# Designing a minibinder against RimI

The target is ribosomal protein S18 acetylase RimI from Salinibacterium.

Target sequence: MSTTADTSPASTFRLRPAVEADSSCVFSLLQQLEGYSPEQEAFDKNFAFLLQDEATTLFLVGADLDGTVVGYALTTITPLLHVNGSSAQLQELAVDVTRQGEGIGTALIEEVERLCREREVRQLTVPSRRSADFYERIGYRSTADFLKRTLYS

Starting binder: GLEALKKKLLELFRALVQSQKISPELAEKQTAKMKRKLDAVKTAEELKRVAIDVEFDFGGGIAGEPSGFTPEQMKELEELMRQVMAEMAAQ

Structure prediction before any mutation:
Amino acid sequence: MSTTADTSPASTFRLRPAVEADSSCVFSLLQQLEGYSPEQEAFDKNFAFLLQDEATTLFLVGADLDGTVVGYALTTITPLLHVNGSSAQLQELAVDVTRQGEGIGTALIEEVERLCREREVRQLTVPSRRSADFYERIGYRSTADFLKRTLYS
Amino acid sequence: GLEALKKKLLELFRALVQSQKISPELAEKQTAKMKRKLDAVKTAEELKRVAIDVEFDFGGGIAGEPSGFTPEQMKELEELMRQVMAEMAAQ
Repeated sequence: MSTTADTSPASTFRLRPAVEADSSCVFSLLQQLEGYSPEQEAFDKNFAFLLQDEATTLFLVGADLDGTVVGYALTTITPLLHVNGSSAQLQELAVDVTRQGEGIGTALIEEVERLCREREVRQLTVPSRRSADFYERIGYRSTADFLKRTLYS
Repeated sequence: GLEALKKKLLELFRALVQSQKISPELAEKQTAKMKRKLDAVKTAEELKRVAIDVEFDFGGGIAGEPSGFTPEQMKELEELMRQVMAEMAAQ
């Protein structure tokens, strides 16, 4: 009964913090995202760092009832001067392509929001939107474009 | 009405699943599961939740990168949510 998904009588998955044993499943989920080719050695370094950096990272997985990881959400938390507190940003969200539509992504986001509120985080940003209209209907406000310059490739 | 909106969401879901690199058998299994979920939906509020689930499960990804939806699919989901919210307000 630690999360909304965990208290559902019909839940086919549950949420928990990521652990070291989740590395291969998370790597596989990242590979499923169109246009991404994670490199194993670099992935392993970052995965280990993110697991240890609990002050600045919320790293959640969704696991099915047999313990198989079927989704994850990676959120970073950073103090920002103008926020007068901490700001969280959802960096990565992936759901196994064979489990999409079950609400795993929604449950992960809701748990991120709950944990952010517990830590008194002042805002959660989600920069992976092409149109704000959908998100505005569910409580987000569009504030700016997200711009990227590739420095190394 | 609600049943027409459920049909629209199912057809969007079918298109999204078909765009994934999975077998036709798995794609049909996922679509059938969504149909059973939608058949149990009785209110526009419940349908709103299913639309949110589709958005977050398919539309997530990497911060600052394009979503998993095509521009046309994004517009379809936005229009569907608009219509669902209008249905809720009419109640």

All structures and binding effects here are computed, not measured.

## Around the target's glycine-rich loop

Would changing the binder's aspartate 57 to methionine and serine 67 to threonine hurt its grip? Yes, predicted binding weakens sharply. Asp57, in helix 3, hydrogen-bonds to the target backbone from Gly101 to Gly105, while Ser67 only grazes target Arg130. The variant has no reliable pose. Losing the carboxylate is the likely cause, though this round cannot separate the substitutions.

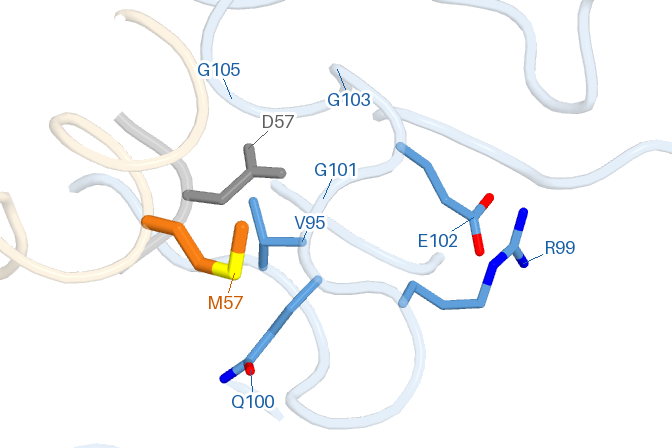
Aspartate 57 to methionine near target Gln100 to Gly103, with the old side chain gray, the new orange and target residues blue. The close-ups each come from a single predicted structure, whose polar contacts are dashed; the text counts only contacts that most of the models share.

How does binding shift, if at all, on changing aspartate 53 to histidine? It is predicted to shift downward. His53 still touches target Gly103 and Thr106 but lacks aspartate's hydrogen bond to Thr106. Binder Arg49 also loses its salt bridge to target Glu110, suggesting that contact alone cannot replace these polar links.

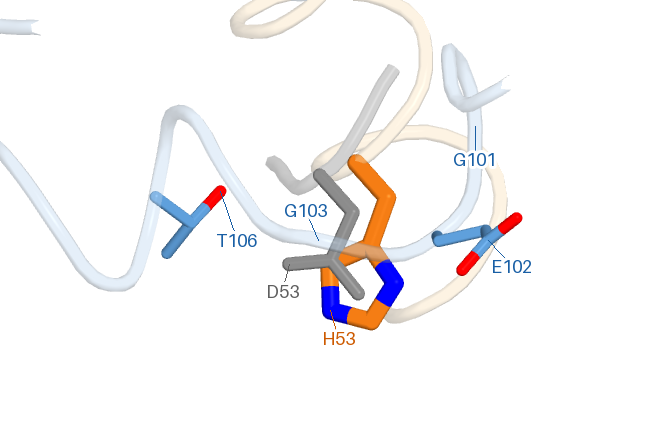
Aspartate 53 to histidine beside target Gly103 and Thr106.

Is changing lysine 37 to phenylalanine likely to gain or lose affinity? A large loss is predicted. From helix 2, Lys37 donates a hydrogen bond to the backbone of target Gly101. A phenyl ring cannot, which may be why the variant has no dependable pose.

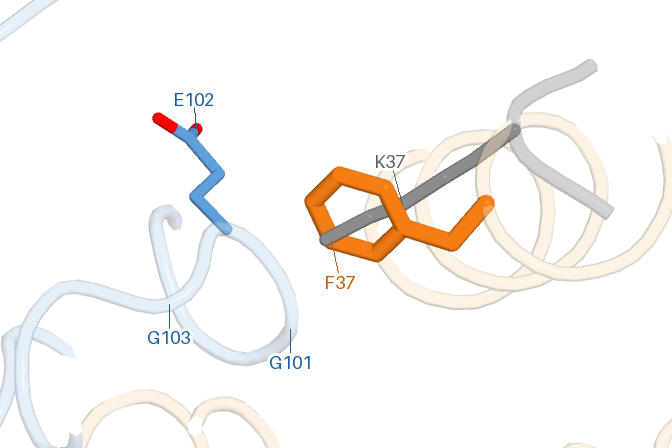
Lysine 37 to phenylalanine, laid onto the earlier pose, near target Gly101 to Gly103.

Would changing leucine 26 to tyrosine loosen the binder's hold? Yes, modelled binding weakens. Tyr26 presses against target Thr98, which leucine hardly reaches, but binder Gln30 loses its hydrogen bond to the backbone of target Val97. The bulkier ring may nudge helix 2 aside.

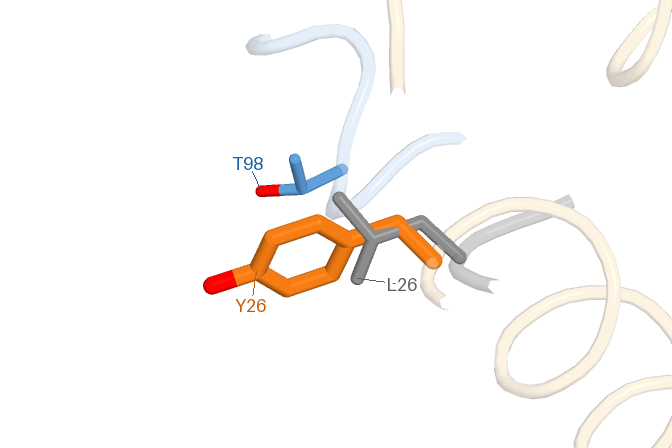
Leucine 26 to tyrosine beside target Thr98.

How does binding respond to changing aspartate 57 to tyrosine? It falls steeply in the prediction. Tyr57 keeps contact with target Val95 and Gln100 but loses the hydrogen-bond network, and binder Phe56 parts from target Tyr135. Backbone amides at the start of a helix welcome a small, negative group, which probably explains the preference for aspartate.

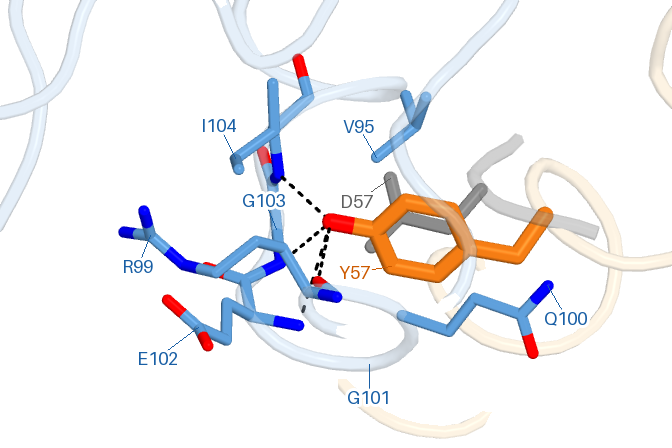
Aspartate 57 to tyrosine near target Val95 and Arg99 to Ile104.

## The binder's long loop and flanking helices

Is affinity likely to rise or fall on changing glycine 61 to tryptophan and leucine 77 to tyrosine? Likely neither; predicted affinity holds. Trp61 keeps the backbone hydrogen bond to target Leu93 and adds contacts with Leu90, Glu92, Val126 and Ser128. Tyr77, like leucine, meets target Phe134, while binder Asp57 fits less closely against target Gly103. The added bulk brings no net benefit, so the starting design remains the reference.

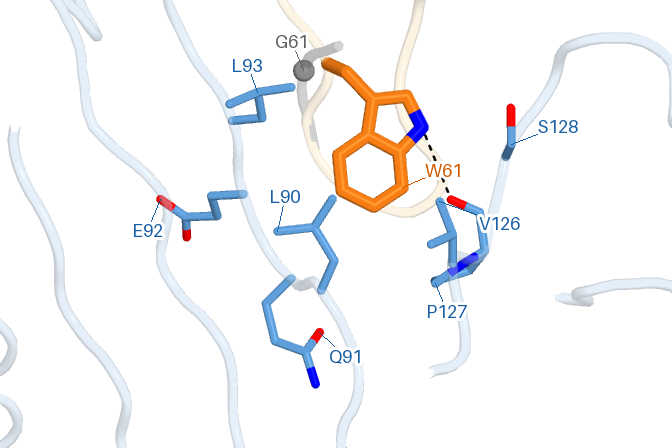
Glycine 61 to tryptophan among target Leu90 to Leu93 and Val126 to Ser128.

Would changing alanine 51 to isoleucine hurt the grip? No, it improves predicted binding. Alanine scarcely reaches target Phe134, whereas isoleucine rests against the ring, plausibly burying more hydrophobic surface. This variant becomes the reference.

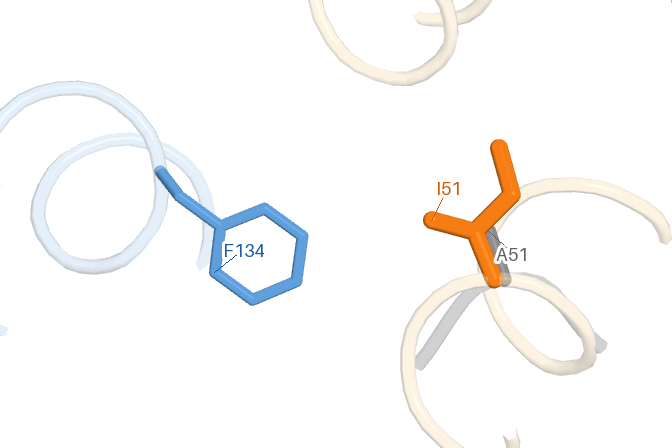
Alanine 51 to isoleucine beside target Phe134.

Which way, if any, does changing serine 67 to glutamine move binding? Upward, in the prediction. Ser67 lies against target Arg130, while Gln67 only brushes target Glu34 and Tyr36, so the benefit seems indirect. Binder Gln20 now meets target Val97, and binder Gln30 and Gly60 hydrogen-bond to target Gln100 and Ser128, respectively, although binder Gly61 and Ile62 lose contacts. Gln67 joins Ile51 in the reference.

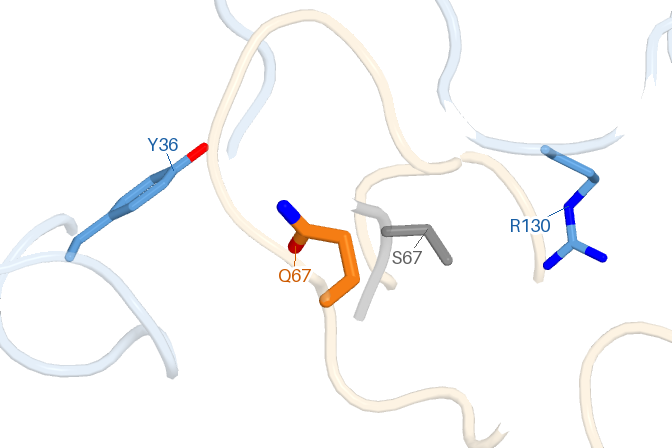
Serine 67 to glutamine with target Tyr36 and Arg130.

Should changing methionine 81 to serine gain or lose affinity? It is predicted to lose a great deal. Met81, in helix 4, lies against target Phe134 and Arg137. Serine hydrogen-bonds to Arg137 but leaves Phe134, as does binder Ile51, and binder Glu55 loses polar links to target Arg130 and Tyr135. New contacts elsewhere apparently cannot offset a disrupted hydrophobic cluster.

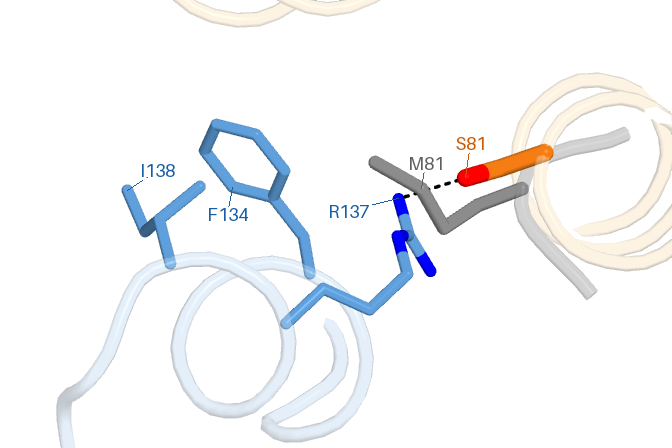
Methionine 81 to serine near target Phe134, Arg137 and Ile138.

Would changing lysine 21 to arginine and phenylalanine 56 to glutamate weaken the hold? Yes, modelled binding is far weaker. Arg21 gains a hydrogen bond to the backbone of target Gln31. Glu56 forms a salt bridge with target Arg130 but gives up phenylalanine's contacts with target Leu93, Tyr135 and Ile138. A charge in this largely nonpolar pocket is the likelier culprit, though neither substitution is tested alone.

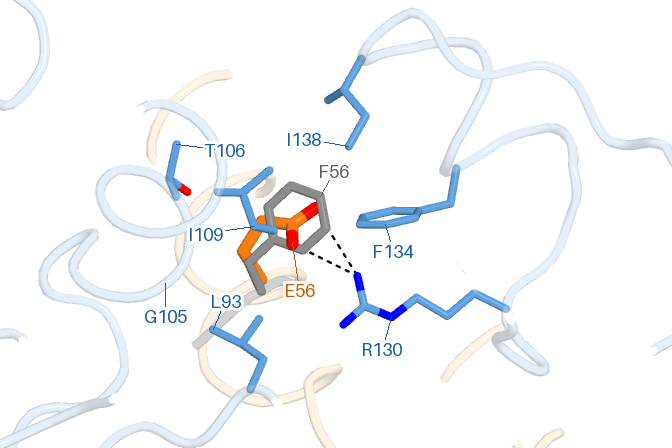
Phenylalanine 56 to glutamate among target Leu93, Ile109, Arg130, Phe134 and Ile138.

What happens to binding on changing glutamate 55 to phenylalanine and alanine 63 to methionine? It is predicted to rise. Phe55 gives up glutamate's polar links to target Arg130 and Tyr135 and sits against Ser131, Phe134 and Tyr135. Met63 extends alanine's contact with target Gln91 to Leu90, Val126 and Pro127. The pose shifts, and binder Gly61 regains its backbone bond to target Leu93. Better nonpolar burial may explain the gain, but the credit cannot be divided. Both enter the reference.

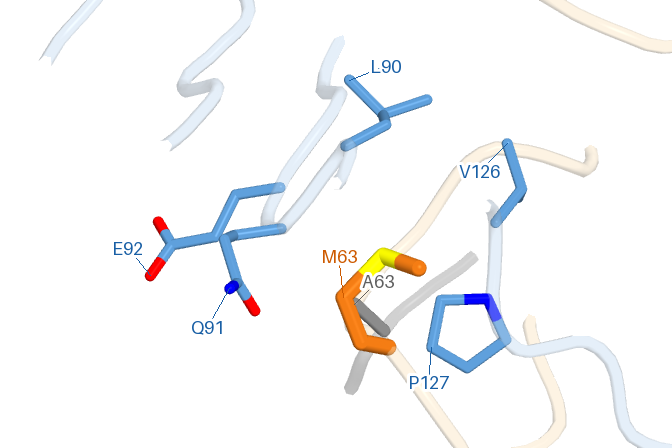
Alanine 63 to methionine near target Leu90, Gln91, Val126 and Pro127.

Is changing phenylalanine 69 to methionine and arginine 82 to leucine likely to raise or lower affinity? Neither is expected, and the reference stays. Met69 loses a backbone hydrogen bond to target Arg130, while Leu82 touches target Arg137 as arginine does. A restored bond from binder Gln30 to target Gln100 may compensate.

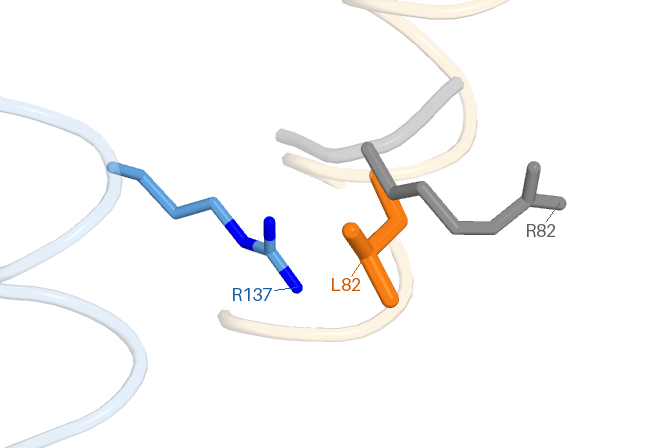
Arginine 82 to leucine beside target Arg137.

Would changing glycine 64 to proline harm binding? No, predicted binding holds steady, leaving the reference unchanged. Glycine makes little contact, whereas proline meets target Leu33 and Glu92. The binder's loop trades backbone hydrogen bonds to target Gln91 and Leu93 for ones to Arg129 and Tyr135, apparently an even exchange.

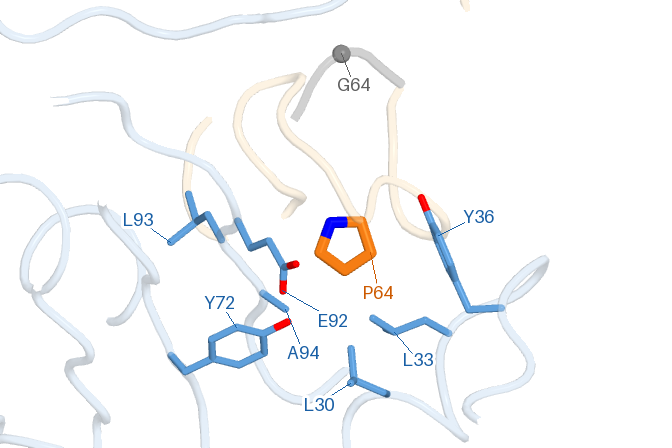
Glycine 64 to proline, with the old binder laid onto the new pose, near target Leu33, Glu92 and Leu93.

## Beside target Phe134 and Glu92

Does binding shift on changing glutamate 78 to asparagine? No real shift is predicted, so the reference stands. Glu78 sits near the like charge of target Asp133. Asparagine removes that pairing and hydrogen-bonds to the backbone of target Phe134. These contacts do not explain the lack of gain.

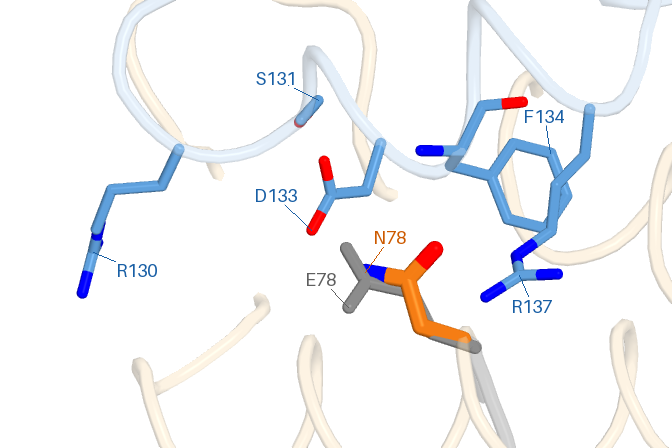
Glutamate 78 to asparagine near target Asp133 and Phe134.

Is affinity gained or lost by changing isoleucine 62 to leucine? Computed affinity stays about level, and the reference is kept. Ile62 rests on target Leu33 and Glu92, while leucine only skims Gln91 and Glu92, suggesting that a close fit here matters little.

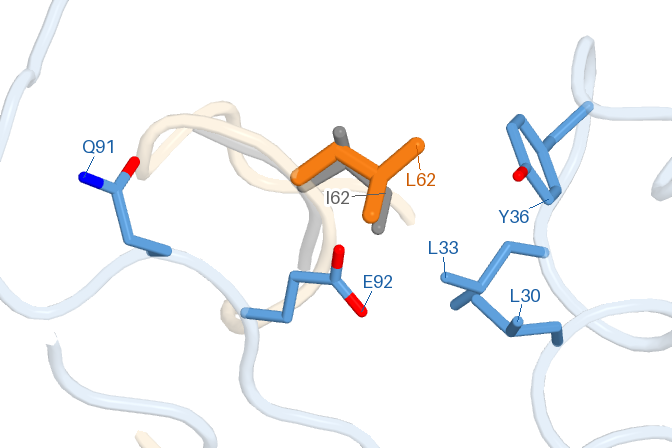
Isoleucine 62 to leucine near target Leu33, Gln91 and Glu92.

Would changing leucine 77 to valine hurt the grip? No, binding is expected to hold, and the reference is unchanged. The shorter valine still reaches target Phe134, as leucine and tyrosine do, so this position seems tolerant of size.

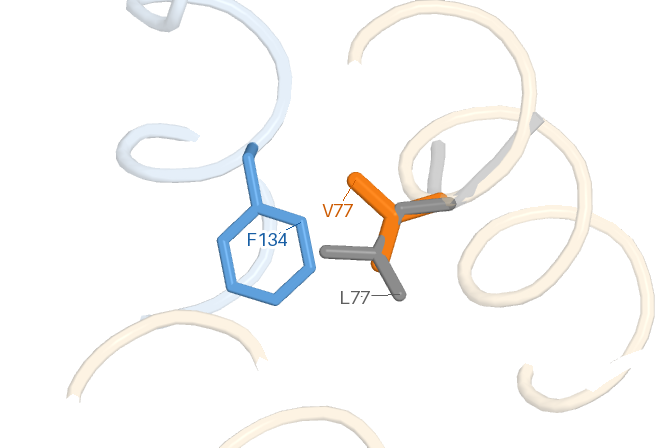
Leucine 77 to valine beside target Phe134.

## What RimI wants from a binder

The best design combines alanine 51 to isoleucine, glutamate 55 to phenylalanine, alanine 63 to methionine and serine 67 to glutamine. It is predicted to bind far better than the start, with a confidently modelled interface.

Final binder: GLEALKKKLLELFRALVQSQKISPELAEKQTAKMKRKLDAVKTAEELKRVIIDVFFDFGGGIMGEPQGFTPEQMKELEELMRQVMAEMAAQ

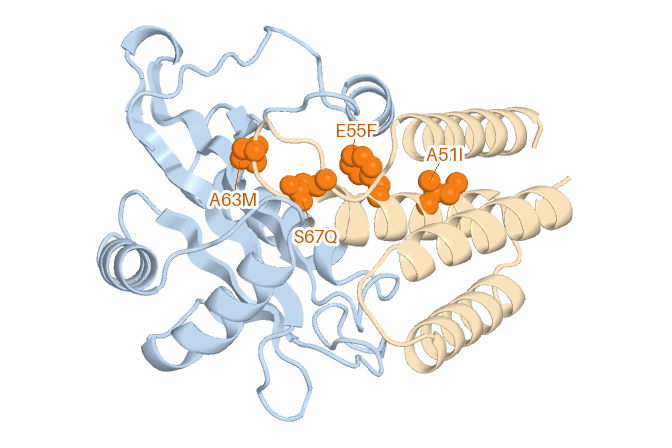
The final complex, with the target pale blue, the binder pale orange and the substituted side chains as orange spheres.

The predictions favor precise polar partners around the target's glycine-rich loop: binder Asp57 for the backbone from Gly101 to Gly105, binder Lys37 for Gly101, and binder Asp53 for Thr106.

Around target Phe134, Tyr135 and Ile138, they favor substantial hydrophobic side chains, namely binder Ile51, Phe56 and Met81. Binder Phe55 is favored together with Met63, which reaches target Leu90 and Val126. Binder Gln67 seems to help indirectly, while positions 61, 62, 64, 69, 77, 78 and 82 tolerate the substitutions tried.

The predictions argue against rings in place of the binder's polar anchors, tyrosine at 26, a small polar residue at 81 and probably a charge at 56. An added contact is no sure benefit, so weigh it against what the rest of the interface loses.